Single changes to a nanobody against a Pontibacter polyhydroxyalkanoic acid system protein

The target was a polyhydroxyalkanoic acid system protein from Pontibacter, or possibly one domain of it.

Target sequence: MSKRALYTGVTPEAYNELKSKLQTYGMNLQGNSGRINEKGVNASFNYNPEAKSLEISDLSVGFPASMMISAESLMQRMSEMITKYGGRAEG

Starting nanobody, numbered sequentially rather than by an antibody scheme: QVQLQESGGGLVQAGGSLRLSCAASGSVSSSSLMGWYRQAPGKQRELVAVIALENIRYADSVKGRFTISRDNAKNTVYLQMDSLRPEDTAVYYCNAKIEGWLLLEYWGQGTQVTVSS

Co-folded model of the target and the binder:
Amino acid sequence: MSKRALYTGVTPEAYNELKSKLQTYGMNLQGNSGRINEKGVNASFNYNPEAKSLEISDLSVGFPASMMISAESLMQRMSEMITKYGGRAEG
Amino acid sequence: QVQLQESGGGLVQAGGSLRLSCAASGSVSSSSLMGWYRQAPGKQRELVAVIALENIRYADSVKGRFTISRDNAKNTVYLQMDSLRPEDTAVYYCNAKIEGWLLLEYWGQGTQVTVSS
């Protein structure tokens, strides 16, 4: 089962800060949309600067990442980071 | 700011045993995944064994012969290598993945293990 989340209120400035922070963890979010596939972490992202929305979809966690973190826990950490930079999680 | 120091490598005859140690400095006590990889000449680096909390994973080629263990008080991971074969000859590298995001990765300098027939 893949995980999905939508965040609003993510200004372009906040998105750039988020990208910079995630890059220090090796998550390279190039541009406004794309896919991460690193060390067992898979996810798609789509940022709309006009709507100030960030969608994270199809999140899954396999080996080796799965030895440390579940997809649910990783999504929770992503939510905490995004809200720290001003985003709001939507149901 | 993690440093990993391997020890225990050397030359051993086939059928013998060695025990590798990897002492970690810095904040690795909060890290979740440590273990061993090896690289033989002309080959790619490959997984040998990894440990996170109570979870352990071995490469099929070493299962039953190698045992990974961890002493959290000493911030040290061990690899007990029994029934060694010439095919186990390689540089063995300690690896740590920390910070829960899995993307902060540290490597040791490696220790040579040579198994003679």

All structures and shifts in binding described here came from a computational model's assessment of predicted interfaces, and none was measured.

The first round put leucine in place of Ile56, in the nanobody's CDR2, and predicted affinity stayed about level. The change kept a hydrophobic side chain of the same size and only moved its branch point. Neither version could be placed reliably on the target, so there were no contacts to compare. The starting design remained the reference, meaning the best design so far and the one on which the next change was made.

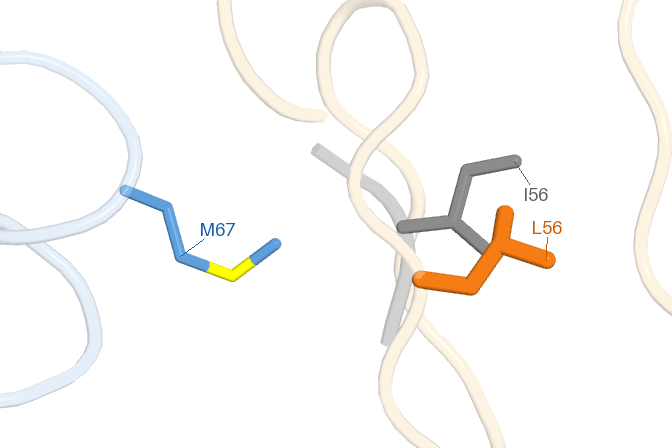
Leucine in place of the nanobody's Ile56, shown with target Met67, with the old side chain in gray, the new one in orange and the target in blue. Each close-up shows one of several predicted models, with close polar atoms joined by dashes; the description keeps to bonds found in a majority of the models.

Aspartate in place of Ala52, also in CDR2, was expected to hurt binding. A small nonpolar side chain became a negatively charged one, which is generally costly to remove from water. With the binding position uncertain both before and after, however, the cause could not be traced. Ala52 stayed.

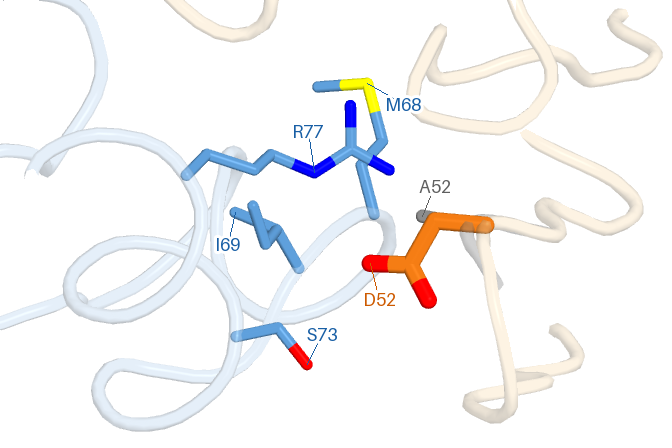
Aspartate in place of Ala52, with the old nanobody laid onto the new pose and target Met68, Ile69, Ser73 and Arg77 drawn.

With phenylalanine in place of Glu105 in CDR3, predicted affinity decreased. The loop gave up a negative charge for an aromatic ring, but the added hydrophobic surface did not settle the nanobody onto a site. No dependable contacts were available to explain the decrease, and the change was dropped.

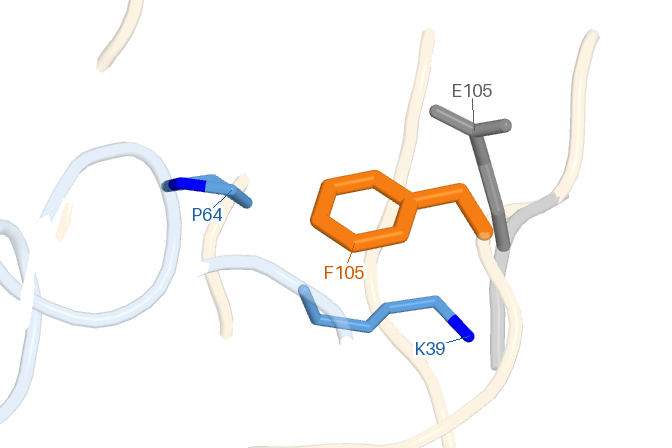
Phenylalanine in place of Glu105, with the old nanobody laid onto the new pose beside target Lys39 and Pro64.

Tyrosine in place of Leu33, in CDR1, was predicted to be damaging. Tyrosine is larger and flatter than leucine and ends in a polar hydroxyl. Both modelled complexes were too uncertain to show which difference mattered. The reference kept its leucine.

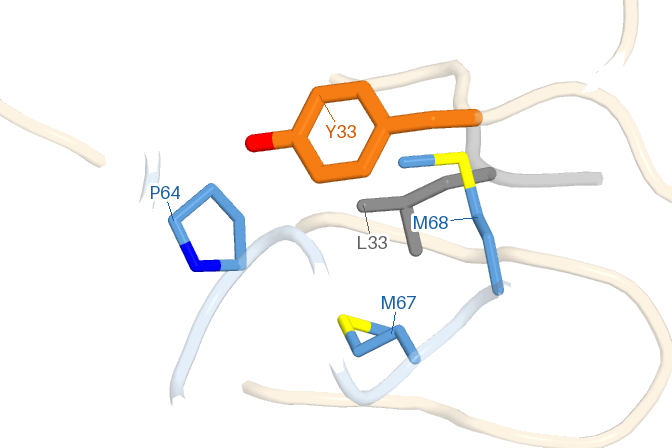
Tyrosine in place of Leu33, shown with target Pro64, Met67 and Met68.

The next round tried serine in place of Leu103 in CDR3, and predicted affinity decreased. This traded a sizeable hydrophobic side chain for a small polar one. Losing nonpolar surface may have been the cause, although again neither design had a well-defined position on the target. Serine was not carried forward.

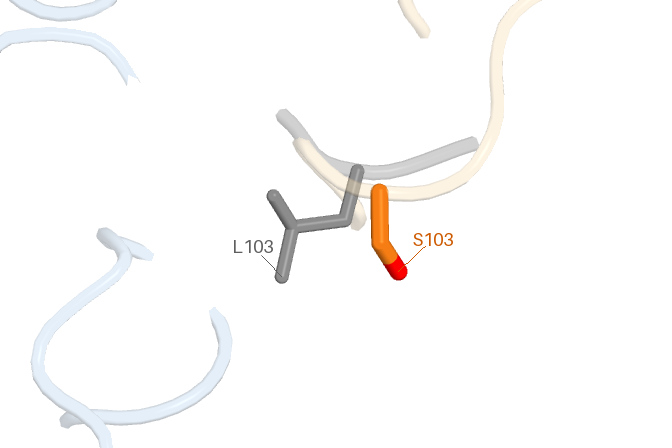
Serine in place of Leu103, with the old nanobody laid onto the new pose.

Isoleucine in place of Leu103 increased predicted affinity by a large margin. Where the leucine version had no trustworthy placement, the nanobody now took up a defined one, with Ile103 resting against target Lys39, Ala65 and Met68. Alanine, methionine and the carbon stem of lysine all offer nonpolar surface to an aliphatic side chain. Since leucine is about as hydrophobic as isoleucine, the gain probably came from shape: branching next to the backbone may have fitted this patch better or steadied the loop. The Ile103 design became the reference.

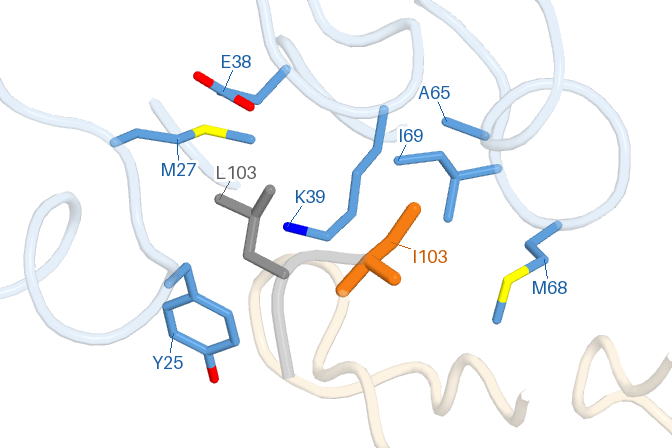
Isoleucine in place of Leu103, among target Tyr25, Met27, Glu38, Lys39, Ala65, Met68 and Ile69.

Valine in place of the neighbouring Leu102 was predicted to be severely damaging. Like the leucine, it touched target Tyr25 and Met27, and the losses appeared one residue away. The nanobody's Trp101 no longer reached target Leu18, and its backbone lost hydrogen bonds to target Tyr25 and Arg77. A plausible reading was that the shorter side chain kept its partners only by pulling the loop out of position. Leu102 was retained.

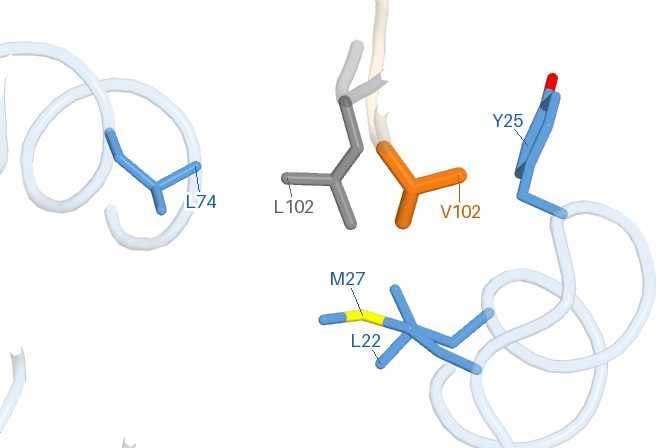
Valine in place of Leu102, shown with target Leu22, Tyr25, Met27 and Leu74.

Predicted affinity decreased sharply with phenylalanine in place of Ile98 in CDR3. The isoleucine had only grazed target Met68, yet with phenylalanine the whole nanobody lost its reliable placement. So slight a contact did not account for the result. Ile98 may instead have supported the shape of the loop in a way that a bulky ring could not, and it stayed in the reference.

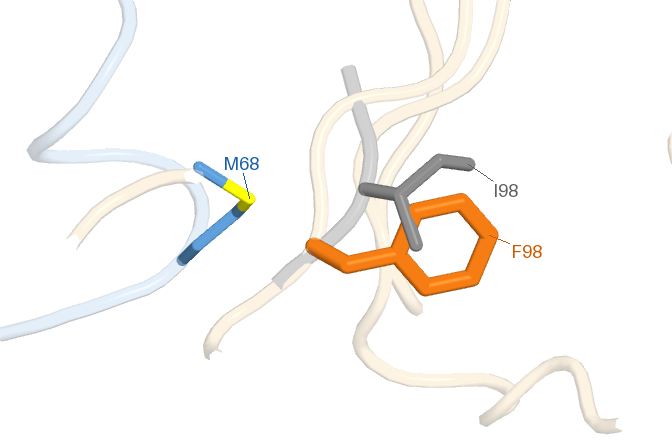
Phenylalanine in place of Ile98, shown with target Met68.

Back in CDR1, alanine in place of Leu33 was expected to hurt binding greatly. In the reference, the leucine lay across target Pro64, Met67 and Met68, a hydrophobic patch on a helix. Alanine reached only Met68, and a hydrogen bond from the nanobody's Trp101 to the backbone of target Arg77 also disappeared. A lone methyl group seemed too small to cover the patch, and the change was discarded.

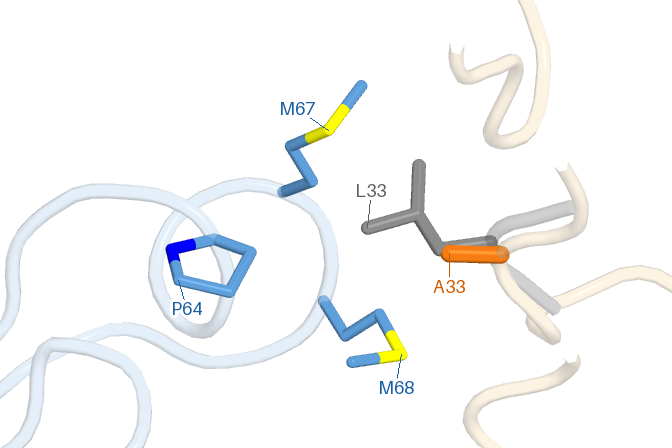
Alanine in place of Leu33, beside target Pro64, Met67 and Met68.

Glutamate in place of Leu33 was predicted to be highly damaging. The leucine's contacts with target Pro64, Met67 and Met68 gave way to a complex with no dependable arrangement. Glutamate has the reach that alanine lacks, but these nonpolar residues offer nothing to compensate its charge. Together with the alanine and the earlier tyrosine, this suggested a need for a medium-sized aliphatic side chain, and Leu33 remained.

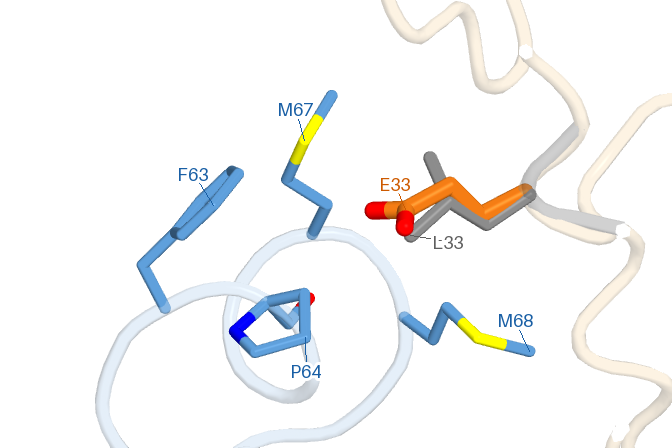
Glutamate in place of Leu33, with the variant laid onto the earlier design's pose and target Phe63, Pro64, Met67 and Met68 drawn.

Aspartate in place of Gly100, in CDR3, was predicted to be advantageous. Glycine had contributed only a backbone hydrogen bond to target Arg77. Aspartate preserved that bond while also lying against target Tyr25 and hydrogen bonding to it. A carboxylate is a good partner for a tyrosine hydroxyl, which likely explained the gain, and replacing a flexible glycine may also have stiffened the loop. Asp100 joined Ile103 in the new reference.

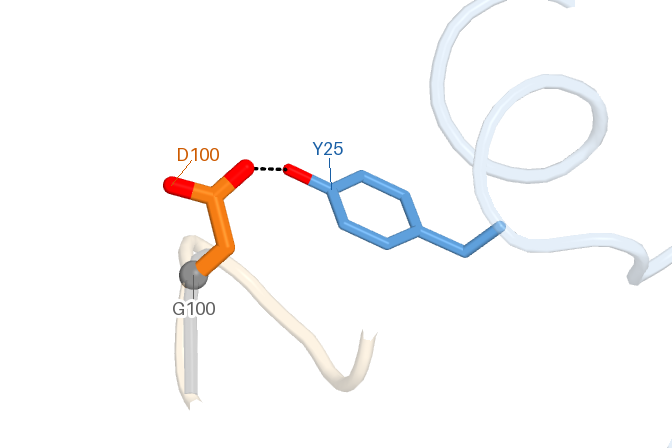
Aspartate in place of Gly100, shown with target Tyr25.

Phenylalanine in place of Val50, in CDR2, decreased predicted affinity. The valine had sat against target Phe63 and Met67, whereas the phenylalanine made no consistent contact with the target. Although an aromatic ring is chemically suited to both partners, it may have been too large for the space and turned away. Val50 was kept.

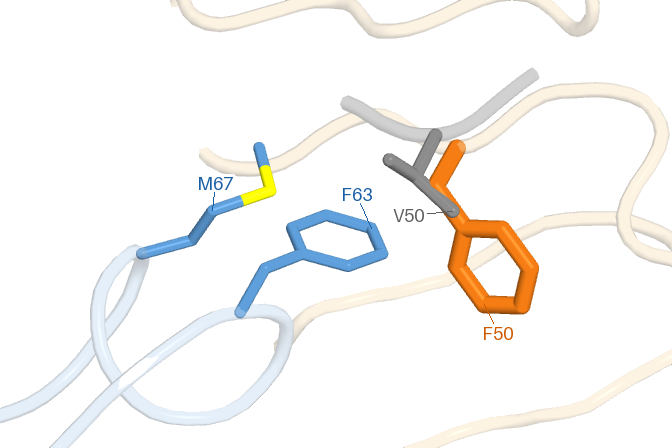
Phenylalanine in place of Val50, shown with target Phe63 and Met67.

Isoleucine in place of Leu102 was predicted to be tolerated, with no clear gain or loss. In the current reference the leucine contacted target Tyr25, Met27 and Leu74, and isoleucine met the same residues. Set beside the earlier valine, which also branches next to the backbone, this suggested that size mattered more here than branching. The reference did not change.

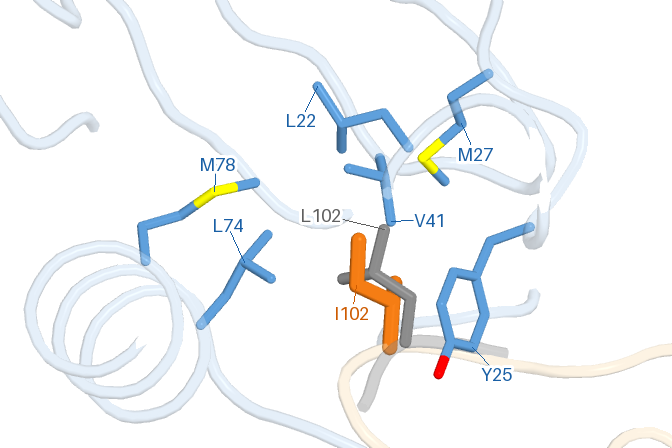
Isoleucine in place of Leu102, among target Leu22, Tyr25, Met27, Val41, Leu74 and Met78.

With tryptophan in place of Lys97, near the start of CDR3, predicted affinity decreased steeply. Both side chains touched target Lys39, Pro64 and Met68. Elsewhere in the loop, though, Glu99 lost its contact with target Arg77, and Glu105 lost its contact with target Lys39. The rigid double ring may have made room for itself by displacing the rest of CDR3. It was not carried forward.

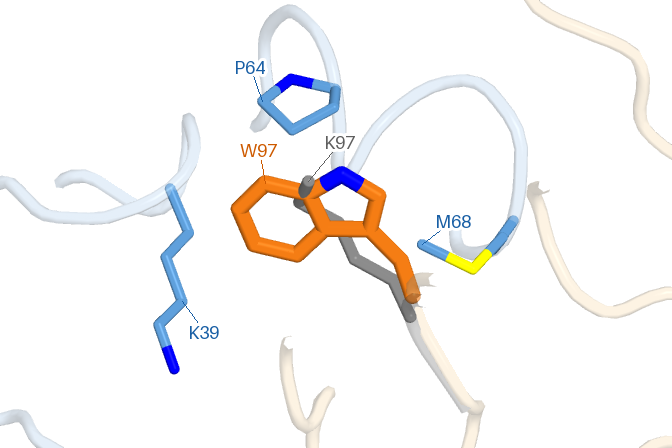
Tryptophan in place of Lys97, shown with target Lys39, Pro64 and Met68.

Leucine in place of Lys97 was expected to help binding. It kept the lysine's contacts with target Pro64 and Met68 and gave up the one with target Lys39. The nanobody's Ile103 exchanged target Met68 for Ile69, and its Glu99 no longer packed against target Arg77. That last loss had also occurred with tryptophan, so it was unlikely to explain that decrease alone. Leucine probably offered a compact hydrophobic match for the proline and methionine while removing a positive charge from beside target Lys39. Leu97 entered the reference.

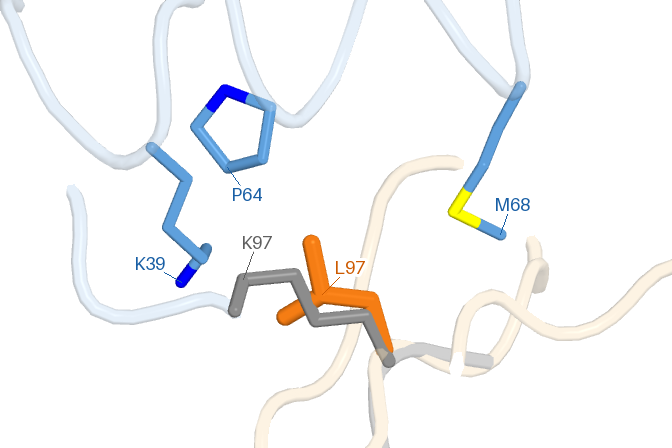
Leucine in place of Lys97, shown with target Lys39, Pro64 and Met68.

Leucine in place of Ala52, in CDR2, left predicted affinity essentially unchanged. Alanine had only brushed target Met67, while leucine settled against both Met67 and Met68. In CDR3, Ile103 moved back from target Ile69 to Met68, Asp100 lost its backbone hydrogen bond to target Arg77, and Leu102 lost touch with target Met27. The local gain appeared to be cancelled by these losses, and Ala52 stayed.

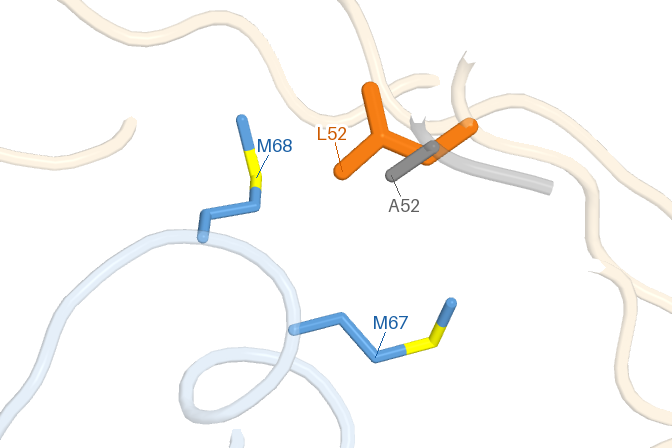
Leucine in place of Ala52, shown with target Met67 and Met68.

The best design overall carried leucine in place of Lys97, aspartate in place of Gly100 and isoleucine in place of Leu103. Its predicted affinity was far above that of the start, and its interface was modelled with confidence.

Final nanobody: QVQLQESGGGLVQAGGSLRLSCAASGSVSSSSLMGWYRQAPGKQRELVAVIALENIRYADSVKGRFTISRDNAKNTVYLQMDSLRPEDTAVYYCNALIEDWLILEYWGQGTQVTVSS

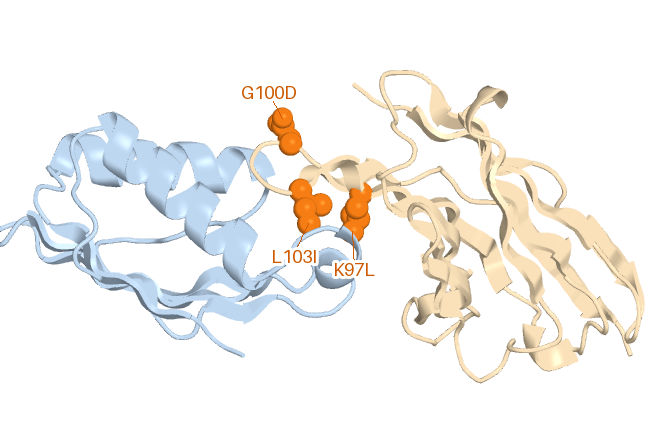
The whole final complex, with the target in pale blue, the nanobody in pale orange and the side chains that differ from the start as orange spheres.

For this target, the predictions favored a largely hydrophobic CDR3 laid against a mostly helical, methionine-rich surface. The nanobody's Trp101, which was never varied, contacted target Lys21, Leu22, Tyr25, Arg77, Met78 and Met81 and formed hydrogen bonds with Tyr25 and Arg77. Around it, the preferred side chains were aliphatic: leucine at 97 against target Pro64 and Met68, leucine or isoleucine at 102 against target Tyr25, Met27 and Leu74, and isoleucine at 103 against target Lys39, Ala65 and Ile69. Leu104 added contact with target Tyr25. Acidic residues fitted where they had partners, with Asp100 hydrogen bonded to target Tyr25, Glu99 in a salt bridge with target Arg77, and Glu105 against target Lys39.

Outside CDR3, the predictions favored keeping Leu33 and Val50 over the target patch formed by Phe63, Pro64, Met67 and Met68, with the nanobody's framework Leu47 and CDR2 Arg57 also meeting Phe63. They disfavored aromatic replacements at nanobody positions 50, 97 and 98, and at 33 and 105 as well, though those two were tried before the nanobody had a defined placement. They also weighed against smaller side chains at 33, 102 and 103, a negative charge at 33 or 52, and a positive charge at 97. Hydrophobic side chains of fitting size and shape were predicted to serve better than added bulk.